Student: The target is the HPt domain-containing protein from Dubosiella newyorkensis, possibly just one domain of it.
Target sequence: MYTLKDCFKELGGSYEEVRKRLPSDKMIVKFLKKFIDDPSFASLQEAIQNKDREQAFLAAHTLKGVCQNLGMHDLYMQANQLSDLLRHEWDEQGVLVFEETVPVYERAIQAIEKI
Starting binder, a nanobody: QVQLQESGGGLVQAGGSLRLSCAVSGSGILILLTDWYRQAPGKQRELVASLSLAGRTNYADSVKGRFTITRDNAKNTVYLQMNSLKPEDTAVYYCHANVLISGRGRRTKDYWGQGTQVTVSS

Structure prediction before any mutation:
């Protein structure tokens, strides 16, 4: 049976740390499932496509915060790197990091879908 | 919906050149990877060239130095410039794209064109 502990292992995070912040397994499942509808990644995709630094930074920064709150460490690391790279000026390295972020995001969604 | 349309194939003499085009249509997409594949009669489909979102390329050994993959972002079109063509390059050439589609959930998808015939005569 696929558990929340299994899910967090795939997310690169800790079930125990998230459980300290959220009062029940039901609440954790609810918030993880809601992440599937979070607009930050879609906004980031659009901003990267348009080379819109400010919007890419804002989307990456929002995604970083959502991932931190939900214990999604692997995706948090990608969003944090993008946020830092794009904070002040457009950096083409941001396109490479975004390319690397896509499979991390897909793995996160897949893990959440299993719970 | 996403569609890939190849063009530029045809008959050419050995030593000649052709440029294949793959136009990608659709809204709300980001092309992560574009590939050209080819399939000769009686053979398996093989990868010829790849171009990533970040601009990294990869080529089959049999075409290195002769073929070049490029992209025009404004037209959402990928090209395969084929120089110094040989009879063994004769095949149907297929465009493939891995795209990220706007929306919720898992959103990467693979799309293929219908193929374009390249025939190289001696």
């Amino acid at each position: 049976m696929y558990t929340l502990k299994d899910c967090f292992k795939e997310l690169g995070g800790s079930y125990e740390e998230v459980r300290k912040r959220l009062p029940s397994d039901k609440m954790i499942v609810k918030f993880l499932k809601k992440f599937i509808d979070d607009p930050s990644f879609a906004s980031l995709q659009e901003a990267i496509q348009n080379k819109d630094r400010e919007q890419a930074f804002l989307a990456a920064h929002t995604l970083k915060g959502v991932c931190q709150n939900l214990g999604m460490h692997d995706l948090y690391m990608q969003a944090n790197q993008l946020s830092d790279l794009l904070r002040h000026e457009w950096d083409e390295q941001g396109v490479l990091v975004f390319e690397e972020t896509v499979p991390v995001y897909e793995r996160a969604i897949q893990a959440i879908e299993k719970i | 919906q996403v569609q890939l349309q190849e063009s530029g194939g045809g008959l050419v003499q050995a030593g000649g050149s052709l440029r294949l085009s793959c136009a990608v249509s659709g809204s709300g997409i980001l092309i992560l990877l574009t590939d050209w594949y080819r399939q000769a009669p009686g053979k398996q489909r093989e990868l010829v060239a790849s171009l990533s979102l970040a601009g990294r390329t990869n080529y089959a050994d049999s075409v290195k130095g002769r073929f070049t993959i490029t992209r025009d972002n404004a037209k959402n079109t990928v090209y395969l410039q084929m120089n110094s063509l040989k009879p063994e390059d004769t095949a149907v050439y297929y465009c493939h794209a891995n795209v990220l589609i706007s929306g919720r959930g898992r959103r990467t998808k693979d799309y293929w064109g219908q193929g374009t015939q390249v025939t190289v005569s001696s």
Residues are numbered straight along each chain. Structures and outcomes alike are computed, not measured: each effect comes from comparing a structure prediction model's scores for the interface with and without the change. The first mutation is K109Y, near the end of CDR3, the nanobody's third binding loop. Would the K109Y variant bind the target less well than the starting design?

Tutor: Yes, far less well, by prediction, so K109 stays. Neither the lysine nor the tyrosine has a steady contact with the target, so the contacts don't explain the drop. The swap does trade a positive charge for a bulky aromatic ring, which may disturb the loop itself.

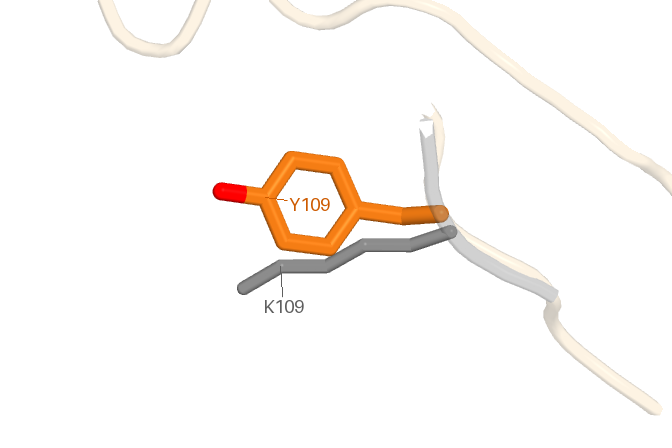
K109Y in close-up, with the old lysine in gray and the new tyrosine in orange; target residues would be blue, but none is close enough to be drawn. Only one of the repeated predictions is pictured each time, with dashes for its possible hydrogen bonds; the text goes by what most predictions agree on, which may be fewer bonds.

Student: Next is R106S, a little earlier in CDR3. Would it strengthen how the binder grips the target?

Tutor: Yes, the model expects a plainly stronger grip, and S106 is carried forward. The binder's R106 lies against the target's Q110, while S106 sits against the target's F41 instead. A likely reason is size: the small serine lets this stretch of loop settle close to F41, where a long, charged arginine would fit poorly.

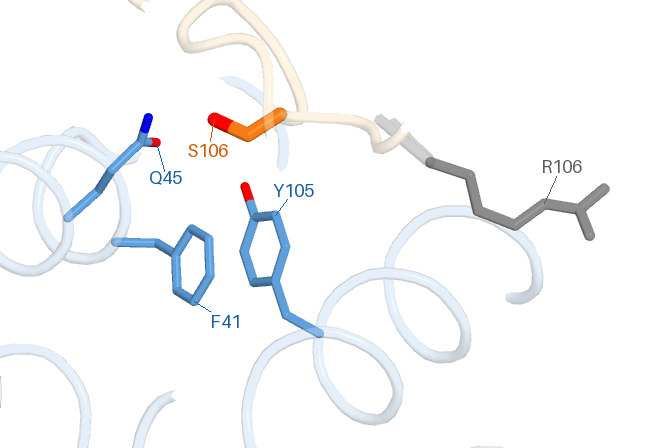
R106S, with the old binder laid onto the new pose, near target residues F41, Q45 and Y105.

Student: Now T108K, two positions further along CDR3. Harmful or helpful?

Tutor: Harmful, apparently, and by a large predicted margin, so T108 stays. T108 holds the target's E106 through a backbone hydrogen bond, a side-chain hydrogen bond and close packing. K108 keeps the backbone bond, gains a salt bridge with E106 and also touches the target's V102. On paper that looks attractive, so the contacts don't account for the loss. Perhaps the longer lysine disturbs a snug arrangement.

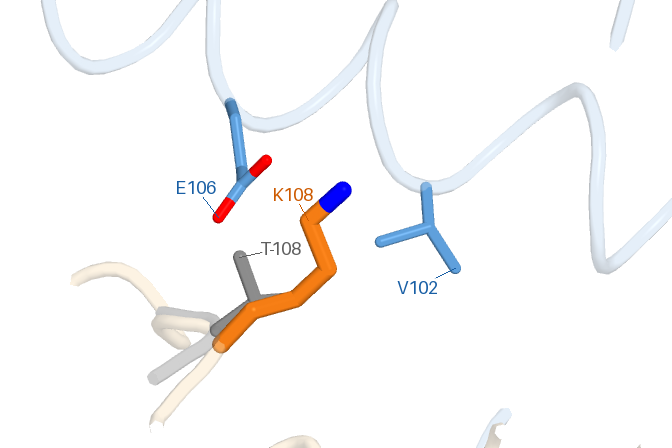
T108K in close-up, with target residues V102 and E106.

Student: Hey, L100R, in the first half of CDR3: good idea or bad idea for binding?

Tutor: Bad idea; predicted binding drops sharply, and L100 stays. L100 is packed among the target's F41, Q45, F98 and V102, and its backbone bonds to Q45. R100 does find partners, with a hydrogen bond to Q45 and a salt bridge to E106, but it gives up F98 and V102. Nearby, S106 loses F41 and T108 loses its packing on E106, though R107 picks up Q110. The likely reason is that a charged side chain is a poor replacement for a greasy one in a largely greasy pocket.

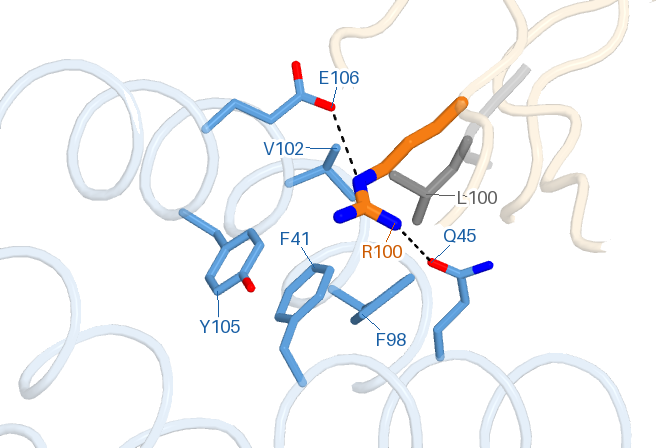
L100R in close-up, with target residues F41, Q45, F98, V102, Y105 and E106.

Student: Back to position 106 with S106V. Would this variant bind the target less well than the best design so far?

Tutor: Yes, much less well, according to the model, so S106 stays. The serine rests on the target's F41, whereas the valine's placement isn't predicted with any certainty. Greasy valine might have been expected to like F41, so the contacts leave this one open. Its extra bulk may be the trouble.

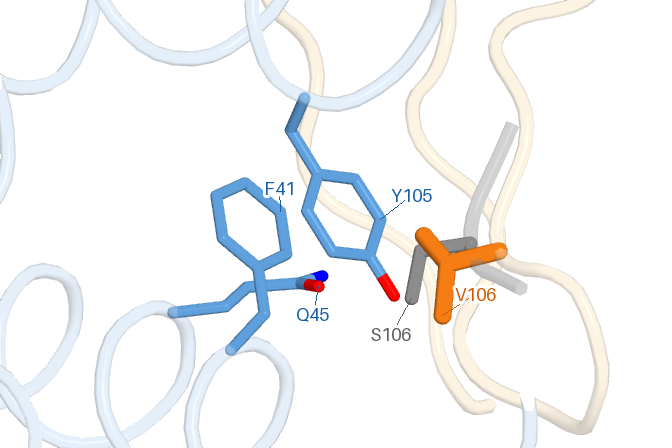
S106V in close-up, with target residues F41, Q45 and Y105.

Student: What about T108S? It's a gentler change at 108. Would it strengthen the grip?

Tutor: No, it is predicted to weaken it, though less severely than T108K did. T108 stays. S108 keeps both hydrogen bonds to the target's E106 but loses the packing against it. Threonine has one more methyl group than serine, and that small piece of surface probably matters here.

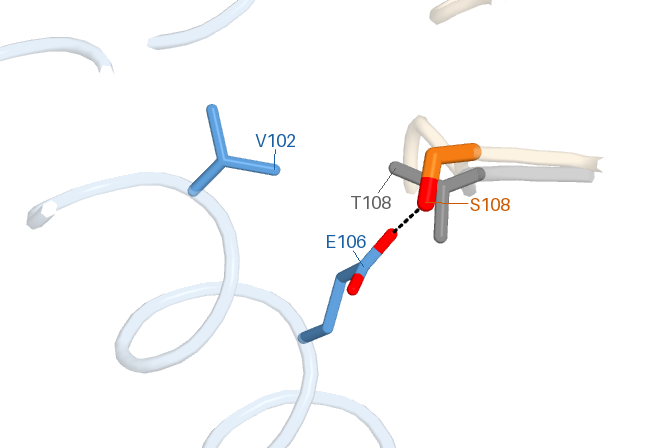
T108S in close-up, with target residues V102 and E106.

Student: Let's move to CDR2, the second loop, with L53I. Harmful or helpful?

Tutor: Harmful, apparently: the prediction is plainly worse, and L53 stays. L53 lies against the target's V95, F98 and E99 and makes a backbone hydrogen bond to E99. I53 keeps V95 and E99 but loses F98 and that bond, and neighboring A54 loses its own backbone bond to E99. Isoleucine is just as greasy and the same size, so the different branching of its side chain is the likely culprit.

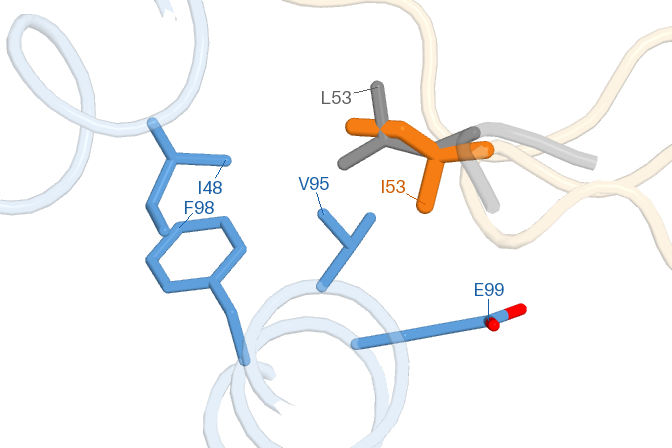
L53I in close-up, with target residues I48, V95, F98 and E99.

Student: Hey, G28S, in CDR1, the first loop: good idea or bad idea for binding?

Tutor: Neither, really. Predicted binding holds steady, and with no gain to show, G28 stays. Glycine and serine alike only graze the target's Q45. L53 does lose its contact with F98, yet the prediction hardly moves, so that contact alone may not be worth much. A small polar side chain at the edge seems to be tolerated.

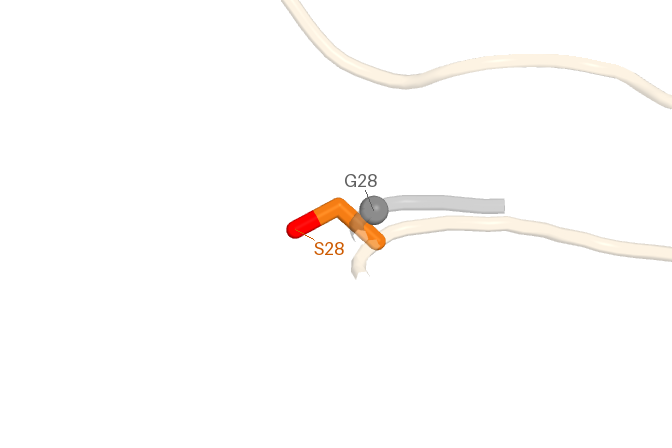
G28S in close-up; no target residue is close enough to be drawn.

Student: S102L is in CDR3, two positions after L100. Would it bind less well than the best design so far?

Tutor: Yes, far less well, by prediction, and S102 stays. The serine makes only slight contact with the target's A42 and Q45, and the leucine can't be placed with confidence. Leucine is much larger, so a lack of room is a reasonable guess.

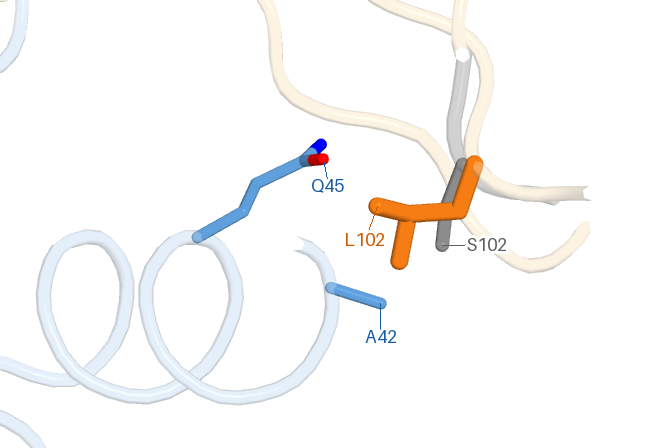
S102L in close-up, with target residues A42 and Q45.

Student: And S106G, which takes the side chain at 106 away altogether. Would that strengthen the grip?

Tutor: No, the model expects a much weaker one, so S106 stays. The contact with the target's F41 goes, leaving G106 only grazing Y105 and E106. Glycine has no side chain to offer F41, and it also makes a loop more flexible, which may add to the cost.

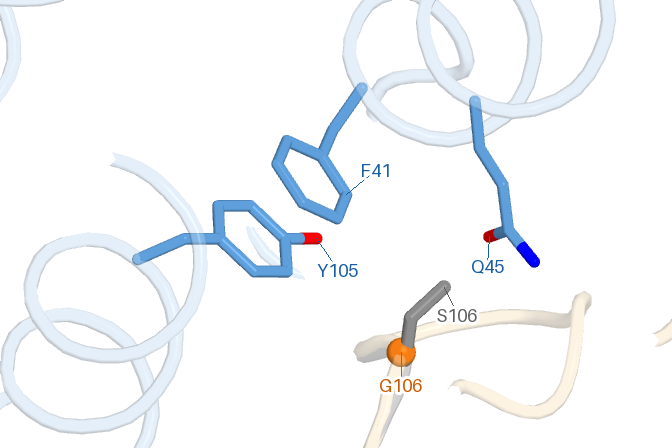
S106G in close-up, with target residues F41, Q45 and Y105.

Student: R56S, back in CDR2. Harmful or helpful?

Tutor: Harmful, apparently, with a large predicted loss, so R56 stays. The arginine touches the target's L96 only lightly, and the serine doesn't reach the target steadily at all. Serine is much shorter, which explains the lost contact, but so light a touch hardly accounts for so big a drop.

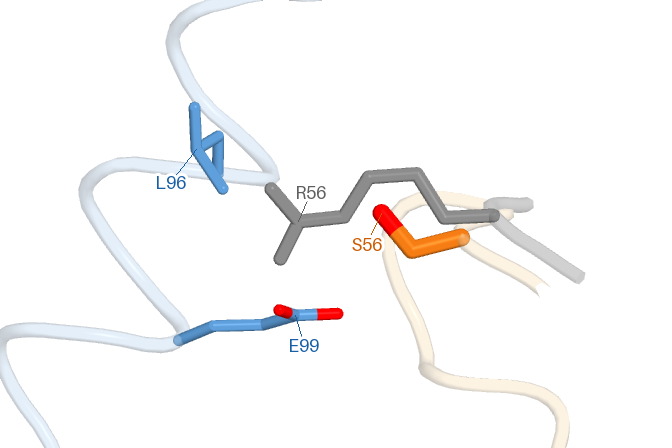
R56S in close-up, with target residues L96 and E99.

Student: Hey, S102T, a smaller step at 102 than leucine: good idea or bad idea for binding?

Tutor: Bad idea; predicted binding falls a long way, and S102 stays. T102 actually gains contacts, with the target's F41 and Y105. But L100 loses its backbone hydrogen bond to Q45. Threonine is only slightly larger than serine, yet that may be enough to shift the loop, which fits with the leucine result too.

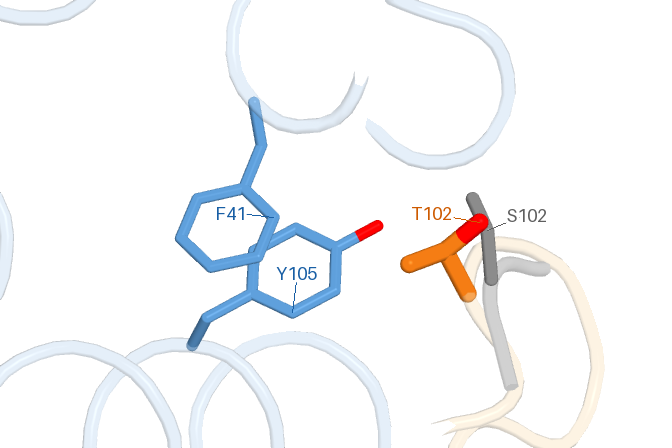
S102T, with the old binder laid onto the new pose, near target residues F41 and Y105.

Student: Now L53K, in CDR2 again. Would it bind less well than the best design so far?

Tutor: Yes, much less well, the model suggests, so L53 stays. The leucine sits on V95, F98 and E99 of the target, while the lysine has no reliable predicted position. E99 is negative and could in principle attract a lysine, but a charged side chain is likely a poor match for greasy V95 and F98.

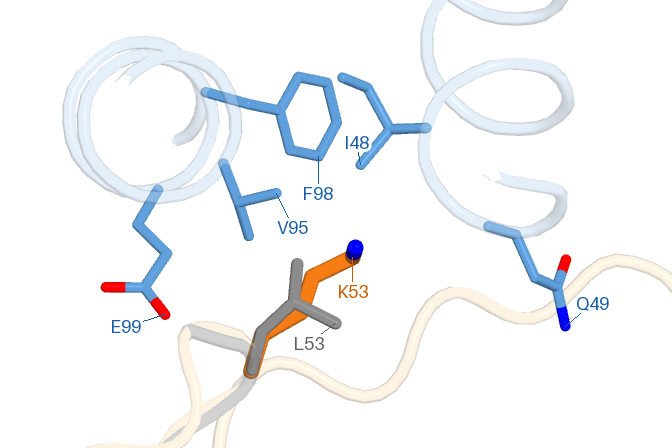
L53K, with the variant laid onto the earlier design's pose, near target residues I48, Q49, V95, F98 and E99.

Student: L100M swaps one greasy side chain for another. Would it strengthen the grip?

Tutor: No, the grip is predicted to be far weaker, and L100 stays. The leucine packs against F41, Q45, F98 and V102, but the model is unsure where the methionine goes. Methionine is longer and more flexible, so it may not settle into the space that leucine fills. Being greasy seems not to be enough here.

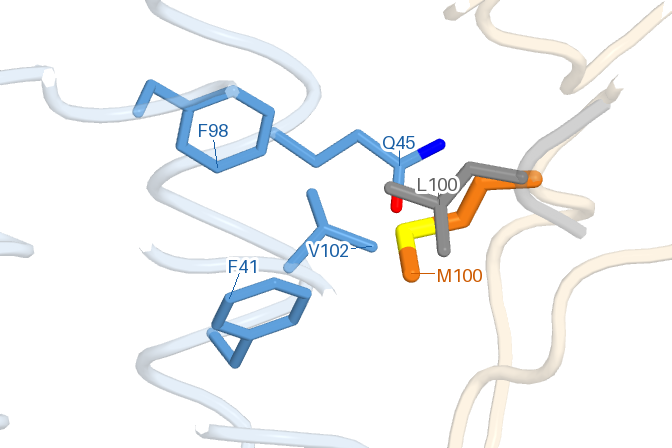
L100M in close-up, with target residues F41, Q45, F98 and V102.

Student: I29N, in CDR1. Harmful or helpful?

Tutor: Harmful, apparently, and the predicted loss is large, so I29 stays. The isoleucine lightly touches the target's Q45 and Q49, and the asparagine just Q49. That is a small change in contact for such a drop. Replacing a greasy side chain with a polar one may also unsettle the loop.

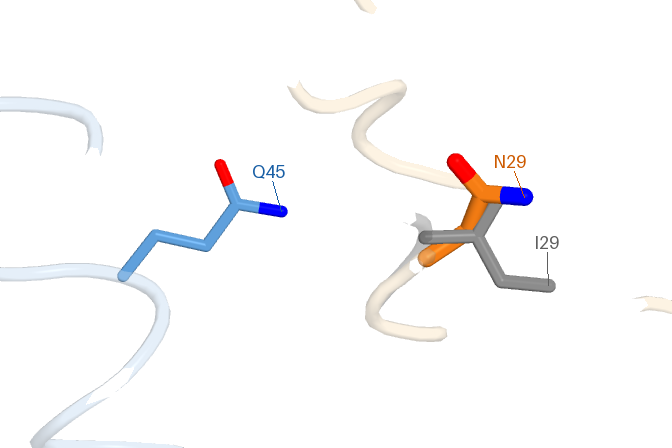
I29N in close-up, with target residue Q45.

Student: Hey, I31V, two positions along in CDR1: good idea or bad idea for binding?

Tutor: Good idea: predicted affinity rises plainly, and V31 is carried forward. Neither side chain has a steady contact with the target, so the contacts don't say why. Valine is slightly smaller and still greasy, so any benefit probably comes through the shape of the loop.

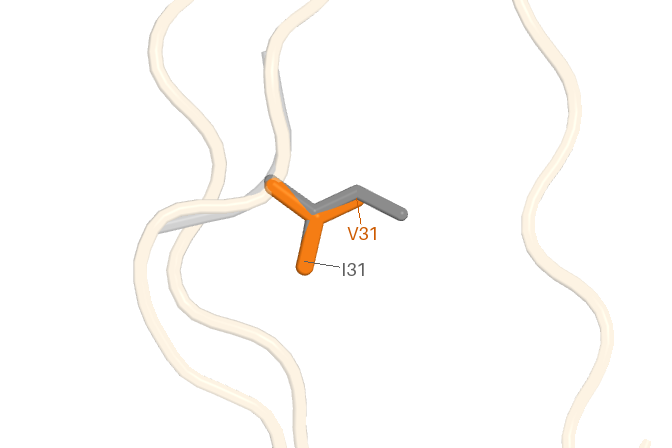
I31V in close-up; no target residue is close enough to be drawn.

Student: D110N is at the end of CDR3. Would it bind less well than the best design so far?

Tutor: Yes, far less well, by prediction, so D110 stays. Neither version touches the target steadily, but elsewhere I29 loses its backbone hydrogen bond to the target's Q49. The swap removes a negative charge, which may matter inside the nanobody itself.

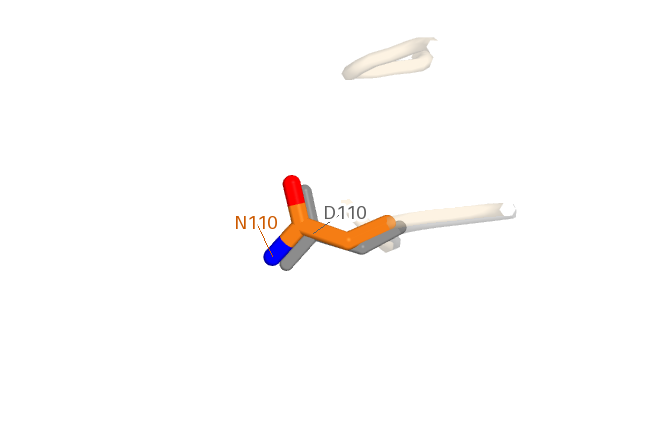
D110N in close-up; no target residue is close enough to be drawn.

Student: So which design ends up best?

Tutor: The one carrying R106S + I31V, predicted to bind far better than the starting design.
Final sequence: QVQLQESGGGLVQAGGSLRLSCAVSGSGILVLLTDWYRQAPGKQRELVASLSLAGRTNYADSVKGRFTITRDNAKNTVYLQMNSLKPEDTAVYYCHANVLISGRGSRTKDYWGQGTQVTVSS

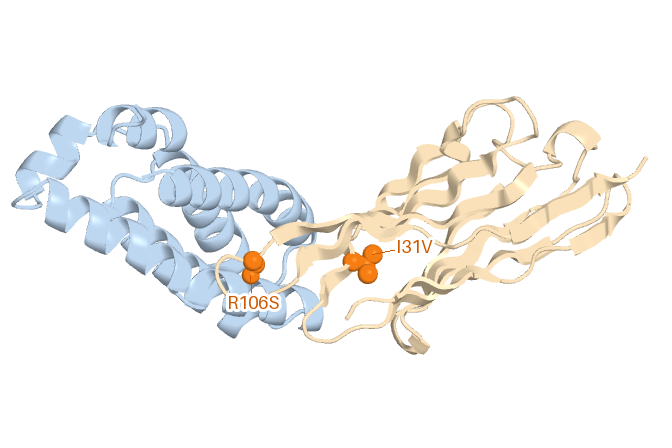
The whole final complex, with the target in pale blue, the binder in pale orange and the side chains that differ from the start as orange spheres.

Student: What does this target want from a binder, then?

Tutor: The predictions favor a greasy core with polar anchors around it. L100 is central, set among F41, Q45, F98 and V102, and neither a charged arginine nor a flexible methionine replaces it. Position 53 also favors leucine over isoleucine or lysine, beside V95 and E99. At 108, threonine does best, because it both bonds to and packs on E106.

Student: And the smaller residues?

Tutor: Keep serine at 106, where arginine, valine and glycine all do worse, and at 102, where even threonine seems too much. R56 and I29 are worth keeping, though their light contacts don't fully show why. In the final model, R104 pairs with the target's D37 and R107 with its E113. That suits an acidic rim, but neither arginine was tested.

Student: What should I avoid?

Tutor: Avoid putting charge into the greasy core, adding bulk at 102 or 106, and trusting a new contact by itself: T108K, L100R and S102T all gain some and are still predicted to lose. Don't treat residues away from the target as free to change, either. K109Y and D110N look costly, while I31V looks helpful, all without steady contact.